Reshaping an antibody Fv against a DUF2255 family protein from Aeromicrobium

Target, DUF2255 family protein: MSSENTTLVDEAGRSDEVTISGVGQPPDQVPIWIVKSGNDLYVRSYRGPTGRWYRRVREAGQAMLGIGGRQLEVRVEPVGDHDQAAINAAYVHKYGHYGPAYIGPMTSEDVVSTTLRLVPQ
Starting antibody, heavy chain (HC) and light chain (LC) variable domains: VH: QVQLVQSGAEVKKPGASVKVSCKASGYTFTSYFMHWVRQAPGQGLEWMGETYQKSGSTTYNEKFKGKATMTRDTSTSTAYMELSSLRSEDTAVYYCTIPWDENSPKRYWGQGTLVTVSS VL: DIVMTQTPLSLSVTPGQPASISCRSSQSLENPVGQNLLEWYLQKPGQSPKLLIYKASNRASGVPDRFSGSGSGTGFTLKISRVEAEDVGVYYCFQLLLAPDTFGGGTKLEIK

Modelled complex:
Amino acid sequence: MSSENTTLVDEAGRSDEVTISGVGQPPDQVPIWIVKSGNDLYVRSYRGPTGRWYRRVREAGQAMLGIGGRQLEVRVEPVGDHDQAAINAAYVHKYGHYGPAYIGPMTSEDVVSTTLRLVPQ
Amino acid sequence: QVQLVQSGAEVKKPGASVKVSCKASGYTFTSYFMHWVRQAPGQGLEWMGETYQKSGSTTYNEKFKGKATMTRDTSTSTAYMELSSLRSEDTAVYYCTIPWDENSPKRYWGQGTLVTVSS
Amino acid sequence: DIVMTQTPLSLSVTPGQPASISCRSSQSLENPVGQNLLEWYLQKPGQSPKLLIYKASNRASGVPDRFSGSGSGTGFTLKISRVEAEDVGVYYCFQLLLAPDTFGGGTKLEIK
Repeated sequence: MSSENTTLVDEAGRSDEVTISGVGQPPDQVPIWIVKSGNDLYVRSYRGPTGRWYRRVREAGQAMLGIGGRQLEVRVEPVGDHDQAAINAAYVHKYGHYGPAYIGPMTSEDVVSTTLRLVPQ
Repeated sequence: QVQLVQSGAEVKKPGASVKVSCKASGYTFTSYFMHWVRQAPGQGLEWMGETYQKSGSTTYNEKFKGKATMTRDTSTSTAYMELSSLRSEDTAVYYCTIPWDENSPKRYWGQGTLVTVSS
Repeated sequence: DIVMTQTPLSLSVTPGQPASISCRSSQSLENPVGQNLLEWYLQKPGQSPKLLIYKASNRASGVPDRFSGSGSGTGFTLKISRVEAEDVGVYYCFQLLLAPDTFGGGTKLEIK
């Protein structure tokens, strides 16, 4: 991973939100929450498995992240059950201050099932 | 120009089935979802479900599971919605529609297909 | 399911006068990033619905600036500053926060 990509990964982990879009025309840039756990980035669909950006991005296996006006191309990997406890803790730690109405859905079973690891290209 | 052209009106008897088509043009068919919306005579709009046209993955409104089947043919850029075991309360205009995404200001609608179910 | 309730059911307006339509949702339409996923549509007689407003307050392309949307959480309003004859039809609010997506019951606007 390049030093520029490492800097963007760290910035994404600190940012309250990023944008995600599919590669190609004309997908919109969608503002989403993002967490860093270890050295990896993770996102979830607040609409759960029916989230349109999630279905498009998961089917394509790739996405573009917008981080502070810069773009980062990522590969997209579904996350298995074993990794979810640490990722849940990262969401609660970063976003828990918004209160249970916001963080509760983001750690619900349906939303947790949509967790994607984002790998910089 | 984005266009959605639906098949013509159908008259059916109770117990039959009907398949409504929606031919798309002017955009990359497989990059977008297709939604179906019904409107019973004199009534409001009701969201039935959606299909991601690349994969065929479909989300149904639970009310229409078992009643509606949404499919597509990517080689002809055509979406389909089939209604089974028709009853008189299935009489409605059925629309296909393409919202780009929840953040997109673009929406395209077919002209609607009237399905009439009468004995 | 999120229930969408529109008021009034019908509205009769003198041309040039303002109009206001309310939509209330059974739960907040705000997503985690603070967007309200509420749309307004106009269905003119004999036509397919047309998008007027998205994300509660953004006008769709080609929609005149006499149309405006406002509100957040569970309460939303569509306003027409000066009603014109071409504005006749049925107005629907629509939520796309959670499946199934749901429409309001509609508000018929007529010219008096």

Everything reported here, structures and outcomes alike, came from a structure prediction model; no binding was ever measured. Antibody residues are numbered sequentially along each chain, not by an antibody numbering scheme.

The site on the target was rich in arginine. Arg52, Arg55 and Arg56 lay on a helix with Glu59, and Arg47 sat in a nearby loop. Beside them were a nonpolar strand, Val30 to Ile32, and the aromatic residues Trp33, Tyr46 and Tyr102. In the starting model, HC Glu50 formed salt bridges with target Arg52 and Arg55, HC Asp101 with Arg56, and LC Asp101 with Arg47 and Arg52. HC Phe33 and Tyr52 lay against the helix, while LC Pro32 and Val33 covered the strand and its aromatic neighbors.

1. The first round made two substitutions in the first light-chain loop, LC Val33→Phe/Gln35→Arg. Val33 had packed against target Glu17, Pro31 and Ile32; Gln35 had only grazed Pro31. The double variant was predicted to bind far worse, and the parent stayed. The model found no reliable placement for it, so no new contacts could be read. Phe is much bulkier than Val and Arg adds a charge beside a nonpolar strand; either may have been at fault.

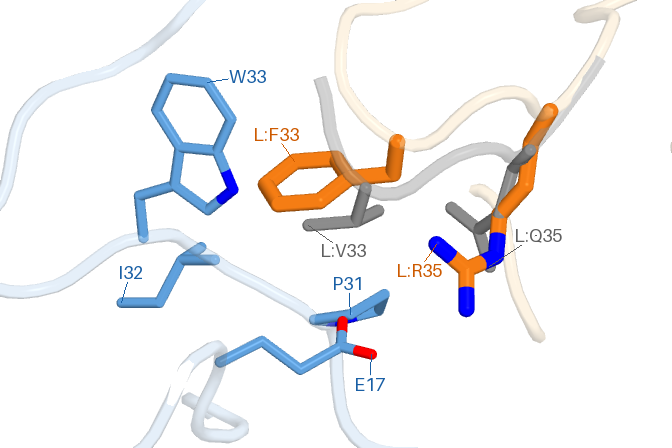
LC Val33→Phe and Gln35→Arg near target Glu17, Pro31, Ile32 and Trp33, with old side chains gray, new ones orange and target residues blue. Dashes in these pictures mark polar contacts in a single prediction; the description keeps to bonds found in a majority of the models.

2. The second round paired HC Ser104→Arg with LC Gln35→Ile. The backbone of Ser104 had hydrogen-bonded to target Asp28, and Gln35 had its slight contact with Pro31. This pair also scored far below the parent, which was kept. Again the predicted pose could not be trusted. Arg could in principle have attracted Asp28, but the model gave no sign of such a gain, and the two changes cannot be separated.

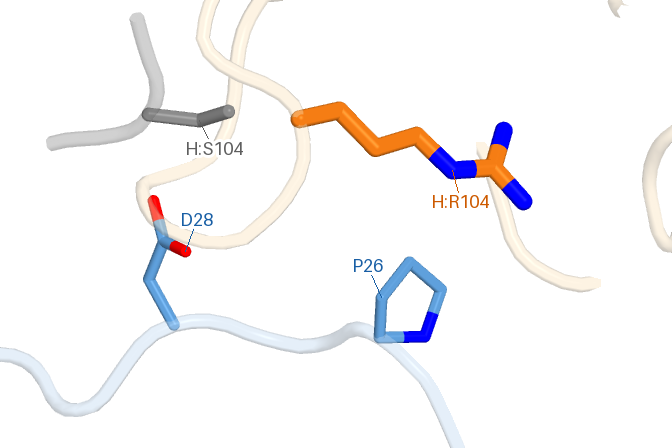
HC Ser104→Arg, laid onto the parent's pose, near target Pro26 and Asp28.

3. A single substitution followed in the second heavy-chain loop, HC Ser57→Asp. The backbone of Ser57 had hydrogen-bonded to target Arg55. The variant was predicted to bind better and became the parent. Asp57 itself only brushed Arg55, and hydrogen bonds from HC Ser55 to Glu59 and from HC Ser104 to Asp28 disappeared, while LC Pro32 now packed on Tyr102. A negative charge close to Arg55 probably helped, though the contacts alone do not prove it.

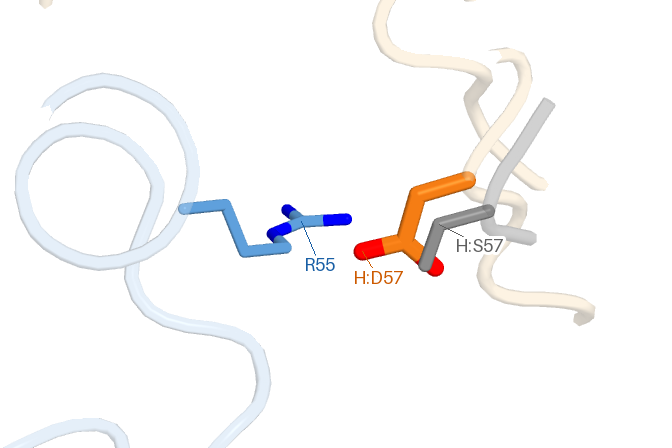
HC Ser57→Asp beside target Arg55.

4. Two leucines in the third light-chain loop were changed together, LC Leu96→Ile/Leu98→Ile. Leu96 had made a backbone hydrogen bond to target Arg47; Leu98 had lightly touched Tyr46 and Arg47. Modelled binding fell far below the parent's, so the pair was dropped. Ile96 kept the backbone bond, Ile98 kept only the touch on Arg47, and LC Pro32 lost its packing on Tyr102. These modest shifts do not explain so large a drop.

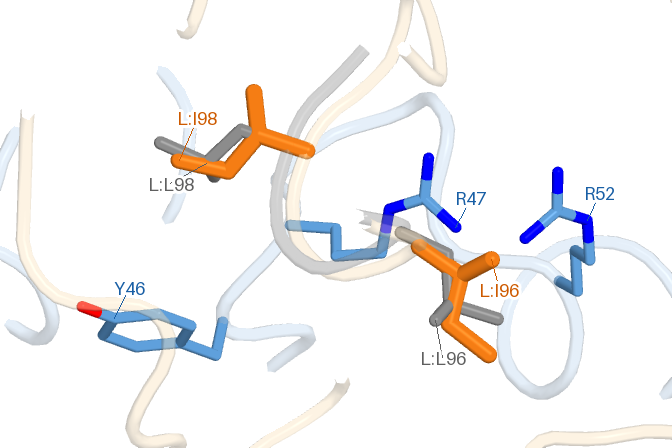
LC Leu96→Ile and Leu98→Ile near target Tyr46, Arg47 and Arg52.

5. The next round combined HC Tyr52→Trp/Asn103→Leu. Tyr52 had packed on target Arg56 and Glu59, and Asn103 had skimmed Gln29, Val30 and Pro31. The variant was predicted to bind worse, and the parent remained. Locally the changes looked favorable: Trp52 kept its packing and added a hydrogen bond to Glu59, and Leu103 packed on Val30. However, HC Asp101 lost its salt bridge with Arg56, and losing that charge pair may have outweighed the gains.

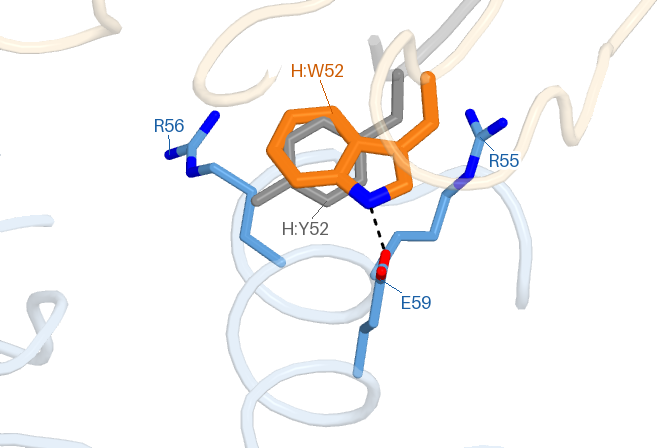
HC Tyr52→Trp near target Arg55, Arg56 and Glu59.

6. LC Ser28→Thr/Leu98→Tyr came next. Ser28 had been at the fringe of target Tyr102, and Leu98 had lightly touched Tyr46 and Arg47. The pair scored far below the parent and was not carried forward. Tyr98 did pack on Arg47, but Thr28 held no lasting contact and LC Pro32 came away from Tyr102. That lost nonpolar contact may have contributed, but it hardly accounts for the whole fall.

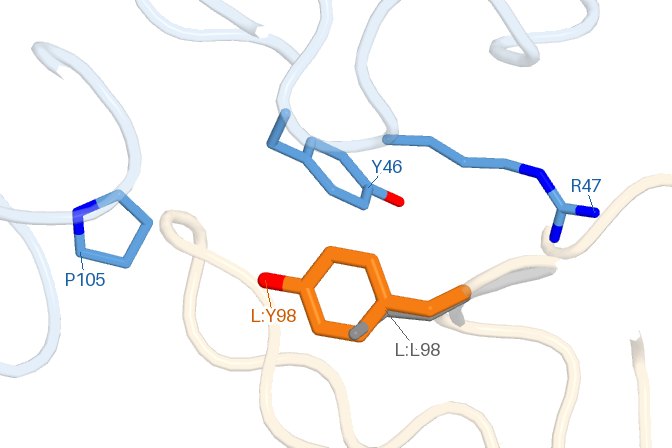
LC Leu98→Tyr near target Tyr46, Arg47 and Pro105.

7. Here HC Ser104→Val was joined to LC Ala99→Gly. Ser104 had come close to target Asp28, and Ala99 had packed on Thr50. Predicted binding was far worse, leaving the parent in place. Val104 found no stable partner, and Gly99 left Thr50 for a faint touch on Arg47. HC Asp57 gained a salt bridge with Arg55, yet this did not rescue the variant. Gly has no side chain with which to fill the space beside Thr50, a likely part of the loss.

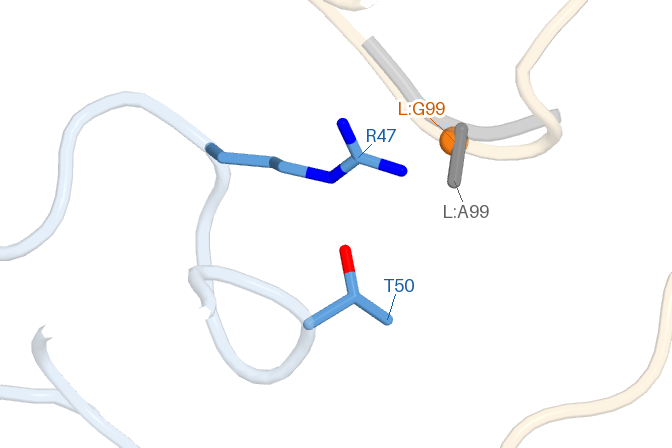
LC Ala99→Gly near target Arg47 and Thr50.

8. HC Asp57→Glu lengthened the acidic side chain that lay near target Arg55. The model ranked it level with the parent, which was retained. Glu57 packed on Arg55 and formed a salt bridge with Arg58. Since both residues carry the same negative charge, the position may respond more to charge than to length.

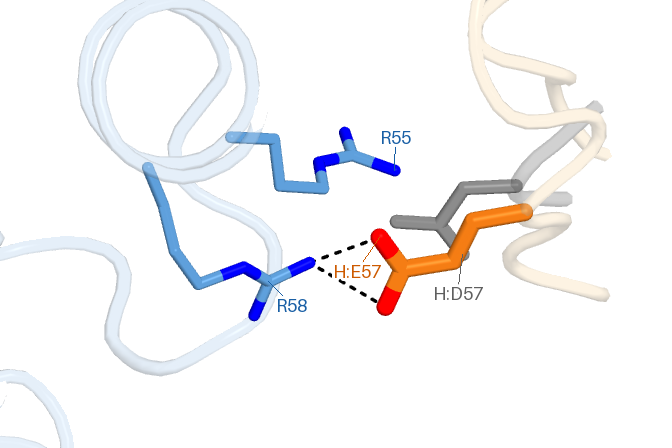
HC Asp57→Glu near target Arg55 and Arg58.

9. HC Thr59→Lys/LC Ser28→Met was tried next. Thr59 had packed on target Thr50 and hydrogen-bonded to Arg55; Ser28 had a marginal contact with Tyr102. The computed outcome was far worse, so the parent was unchanged. Lys59 still packed on Thr50 but lost the bond to Arg55, and Met28 did no more than Ser28 had. A positive charge so near Arg55 would be expected to repel it, although the partner substitution clouds the result.

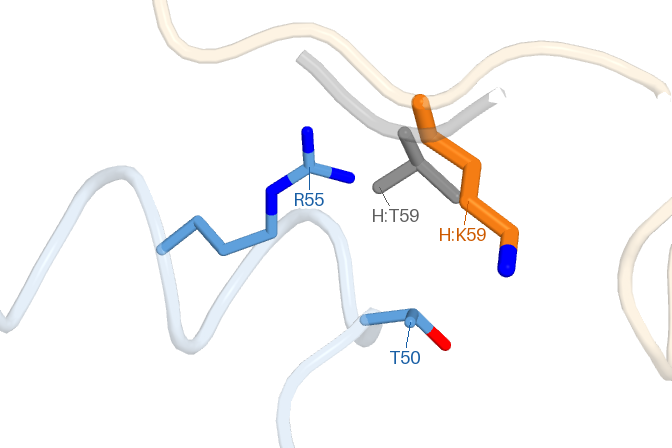
HC Thr59→Lys near target Thr50 and Arg55.

10. This round joined HC Phe33→Leu to LC Asn31→Asp. Phe33 had packed on target Arg52 and Arg55, and Asn31 had skirted Tyr46 and Tyr102. The variant was predicted to bind far worse, and the parent stood. With no dependable pose, its contacts are unknown. Leu lacks the aromatic ring that Phe lays against the arginines, which is one plausible cause.

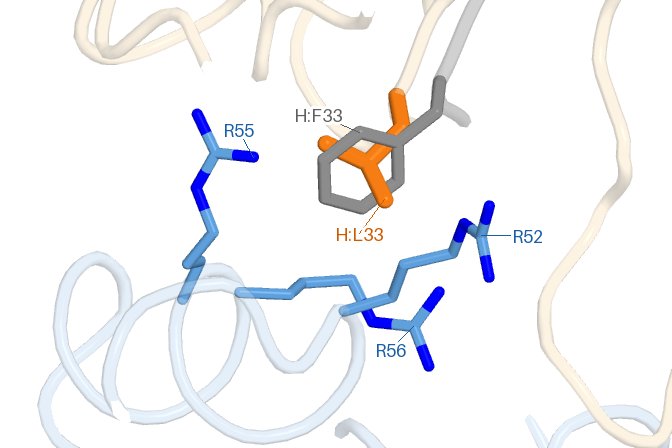
HC Phe33→Leu near target Arg52, Arg55 and Arg56.

11. HC Tyr32→Phe was combined with LC Ala99→Leu. The side chain of Tyr32 had hydrogen-bonded to the backbone of target Gln25 and packed on Gln25 and Pro26; Ala99 had packed on Thr50. The pair scored far below the parent and was set aside. The model could not place it convincingly. Phe cannot make the hydroxyl's hydrogen bond, and Leu is larger than Ala, but the blame cannot be divided.

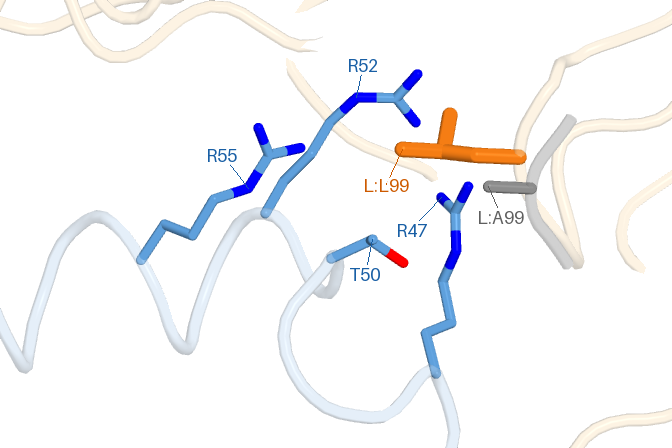
LC Ala99→Leu near target Arg47, Thr50, Arg52 and Arg55.

12. HC Ser31→Asp/LC Val33→Pro followed. Ser31 had just reached target Gln25 and Arg56, while Val33 had packed on Glu17, Pro31 and Ile32. The double variant was predicted to bind better and became the new parent. Asp31 packed on Gln25, and Pro33 kept all of Val33's contacts while adding Trp33. Nearby, LC Gln35 now packed on Pro31 and LC Leu98 on Tyr46. Compact, nonpolar Pro suits this surface, but the round does not show which substitution mattered.

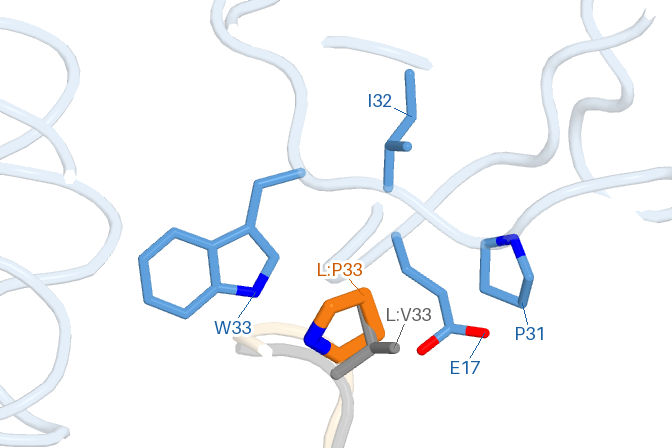
LC Val33→Pro near target Glu17, Pro31, Ile32 and Trp33.

13. LC Leu96→Thr was tested alone, at the position whose backbone hydrogen-bonded to target Arg47. Its predicted binding was about equal to the parent's, and the parent was kept. Thr96 made the same backbone bond, which fits the small effect: the contact does not depend directly on the side chain.

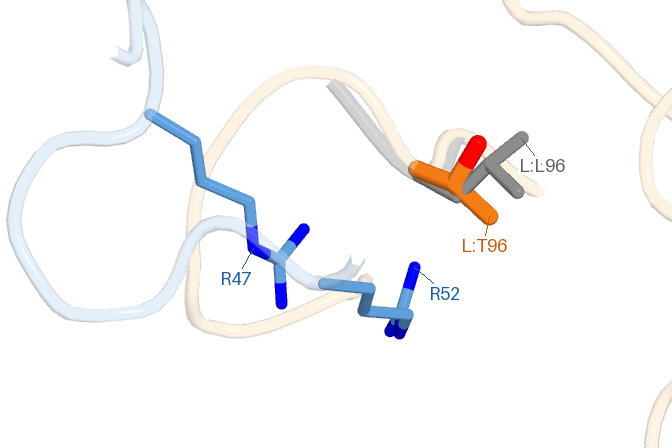
LC Leu96→Thr near target Arg47 and Arg52.

14. The last round paired HC Pro99→Tyr with LC Leu96→Asn. Pro99 had no lasting contact with the target, and Leu96 had its backbone bond to Arg47. The variant was predicted to bind better and replaced the parent. Tyr99 packed on Arg52, Asn96 preserved the backbone bond, HC Tyr52 reached Arg55, and HC Trp100 both packed on Arg56 and hydrogen-bonded to it through its backbone. An aromatic ring against an arginine is a favorable pairing, so Tyr99 probably contributed, but Asn96 was not tested separately.

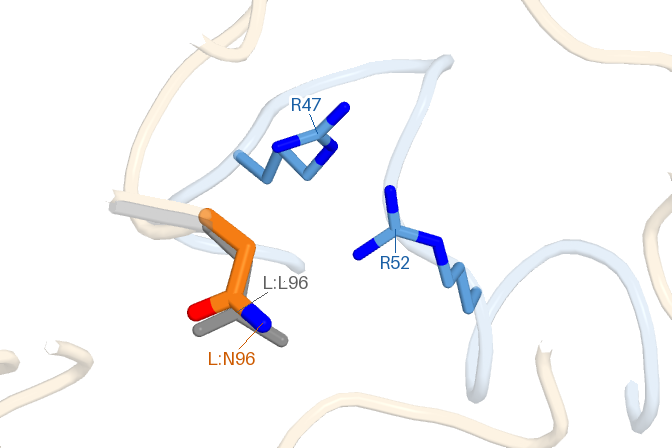
LC Leu96→Asn near target Arg47 and Arg52.

The round 14 variant was the best overall, predicted to bind far better than the starting antibody. It carried HC Ser31→Asp, Ser57→Asp and Pro99→Tyr with LC Val33→Pro and Leu96→Asn.

Final antibody: VH: QVQLVQSGAEVKKPGASVKVSCKASGYTFTDYFMHWVRQAPGQGLEWMGETYQKSGDTTYNEKFKGKATMTRDTSTSTAYMELSSLRSEDTAVYYCTIYWDENSPKRYWGQGTLVTVSS VL: DIVMTQTPLSLSVTPGQPASISCRSSQSLENPPGQNLLEWYLQKPGQSPKLLIYKASNRASGVPDRFSGSGSGTGFTLKISRVEAEDVGVYYCFQNLLAPDTFGGGTKLEIK

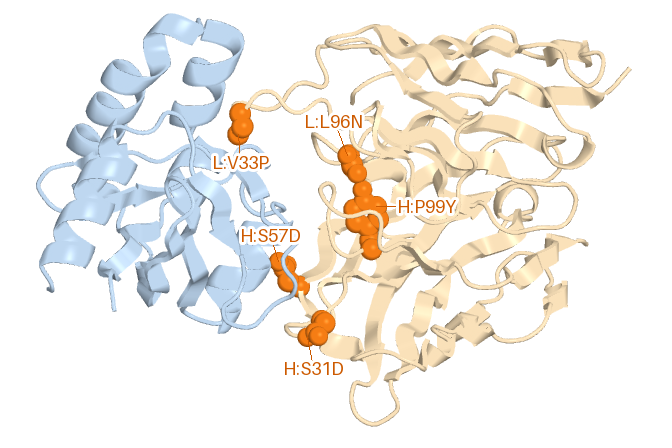
The whole final complex, with the target pale blue, the antibody pale orange and the side chains that differ from the start shown as orange spheres.

What this target wants from a binder

The predictions favor acidic side chains facing the arginines. In the final model, HC Glu50, Asp57 and Glu102 and LC Asp101 formed salt bridges with Arg47, Arg52 or Arg55. At HC 57, Asp improved on Ser, and Glu did about as well as Asp. Aromatic residues complement these charges: HC Phe33, Tyr52, Tyr99 and Trp100 all packed on arginines.

The strand and its aromatic neighbors favor compact, nonpolar residues, such as LC Pro32 and Pro33. Phe at LC 33 fared badly, though only alongside another change. LC 96 appears tolerant of Thr, perhaps because its backbone makes the contact; Ile failed there only in a pair.

Some positions are best left alone until tested singly. Every substitution tried at HC Ser104 and at LC Gln35, Leu98 and Ala99 came in a pair that was predicted to be far worse. The same caution applies to replacing HC Tyr32 or Phe33, and to placing a positive charge at HC Thr59, close to Arg55. Finally, a new local contact is not enough: rounds 5, 6 and 7 each gained one and still scored below the parent.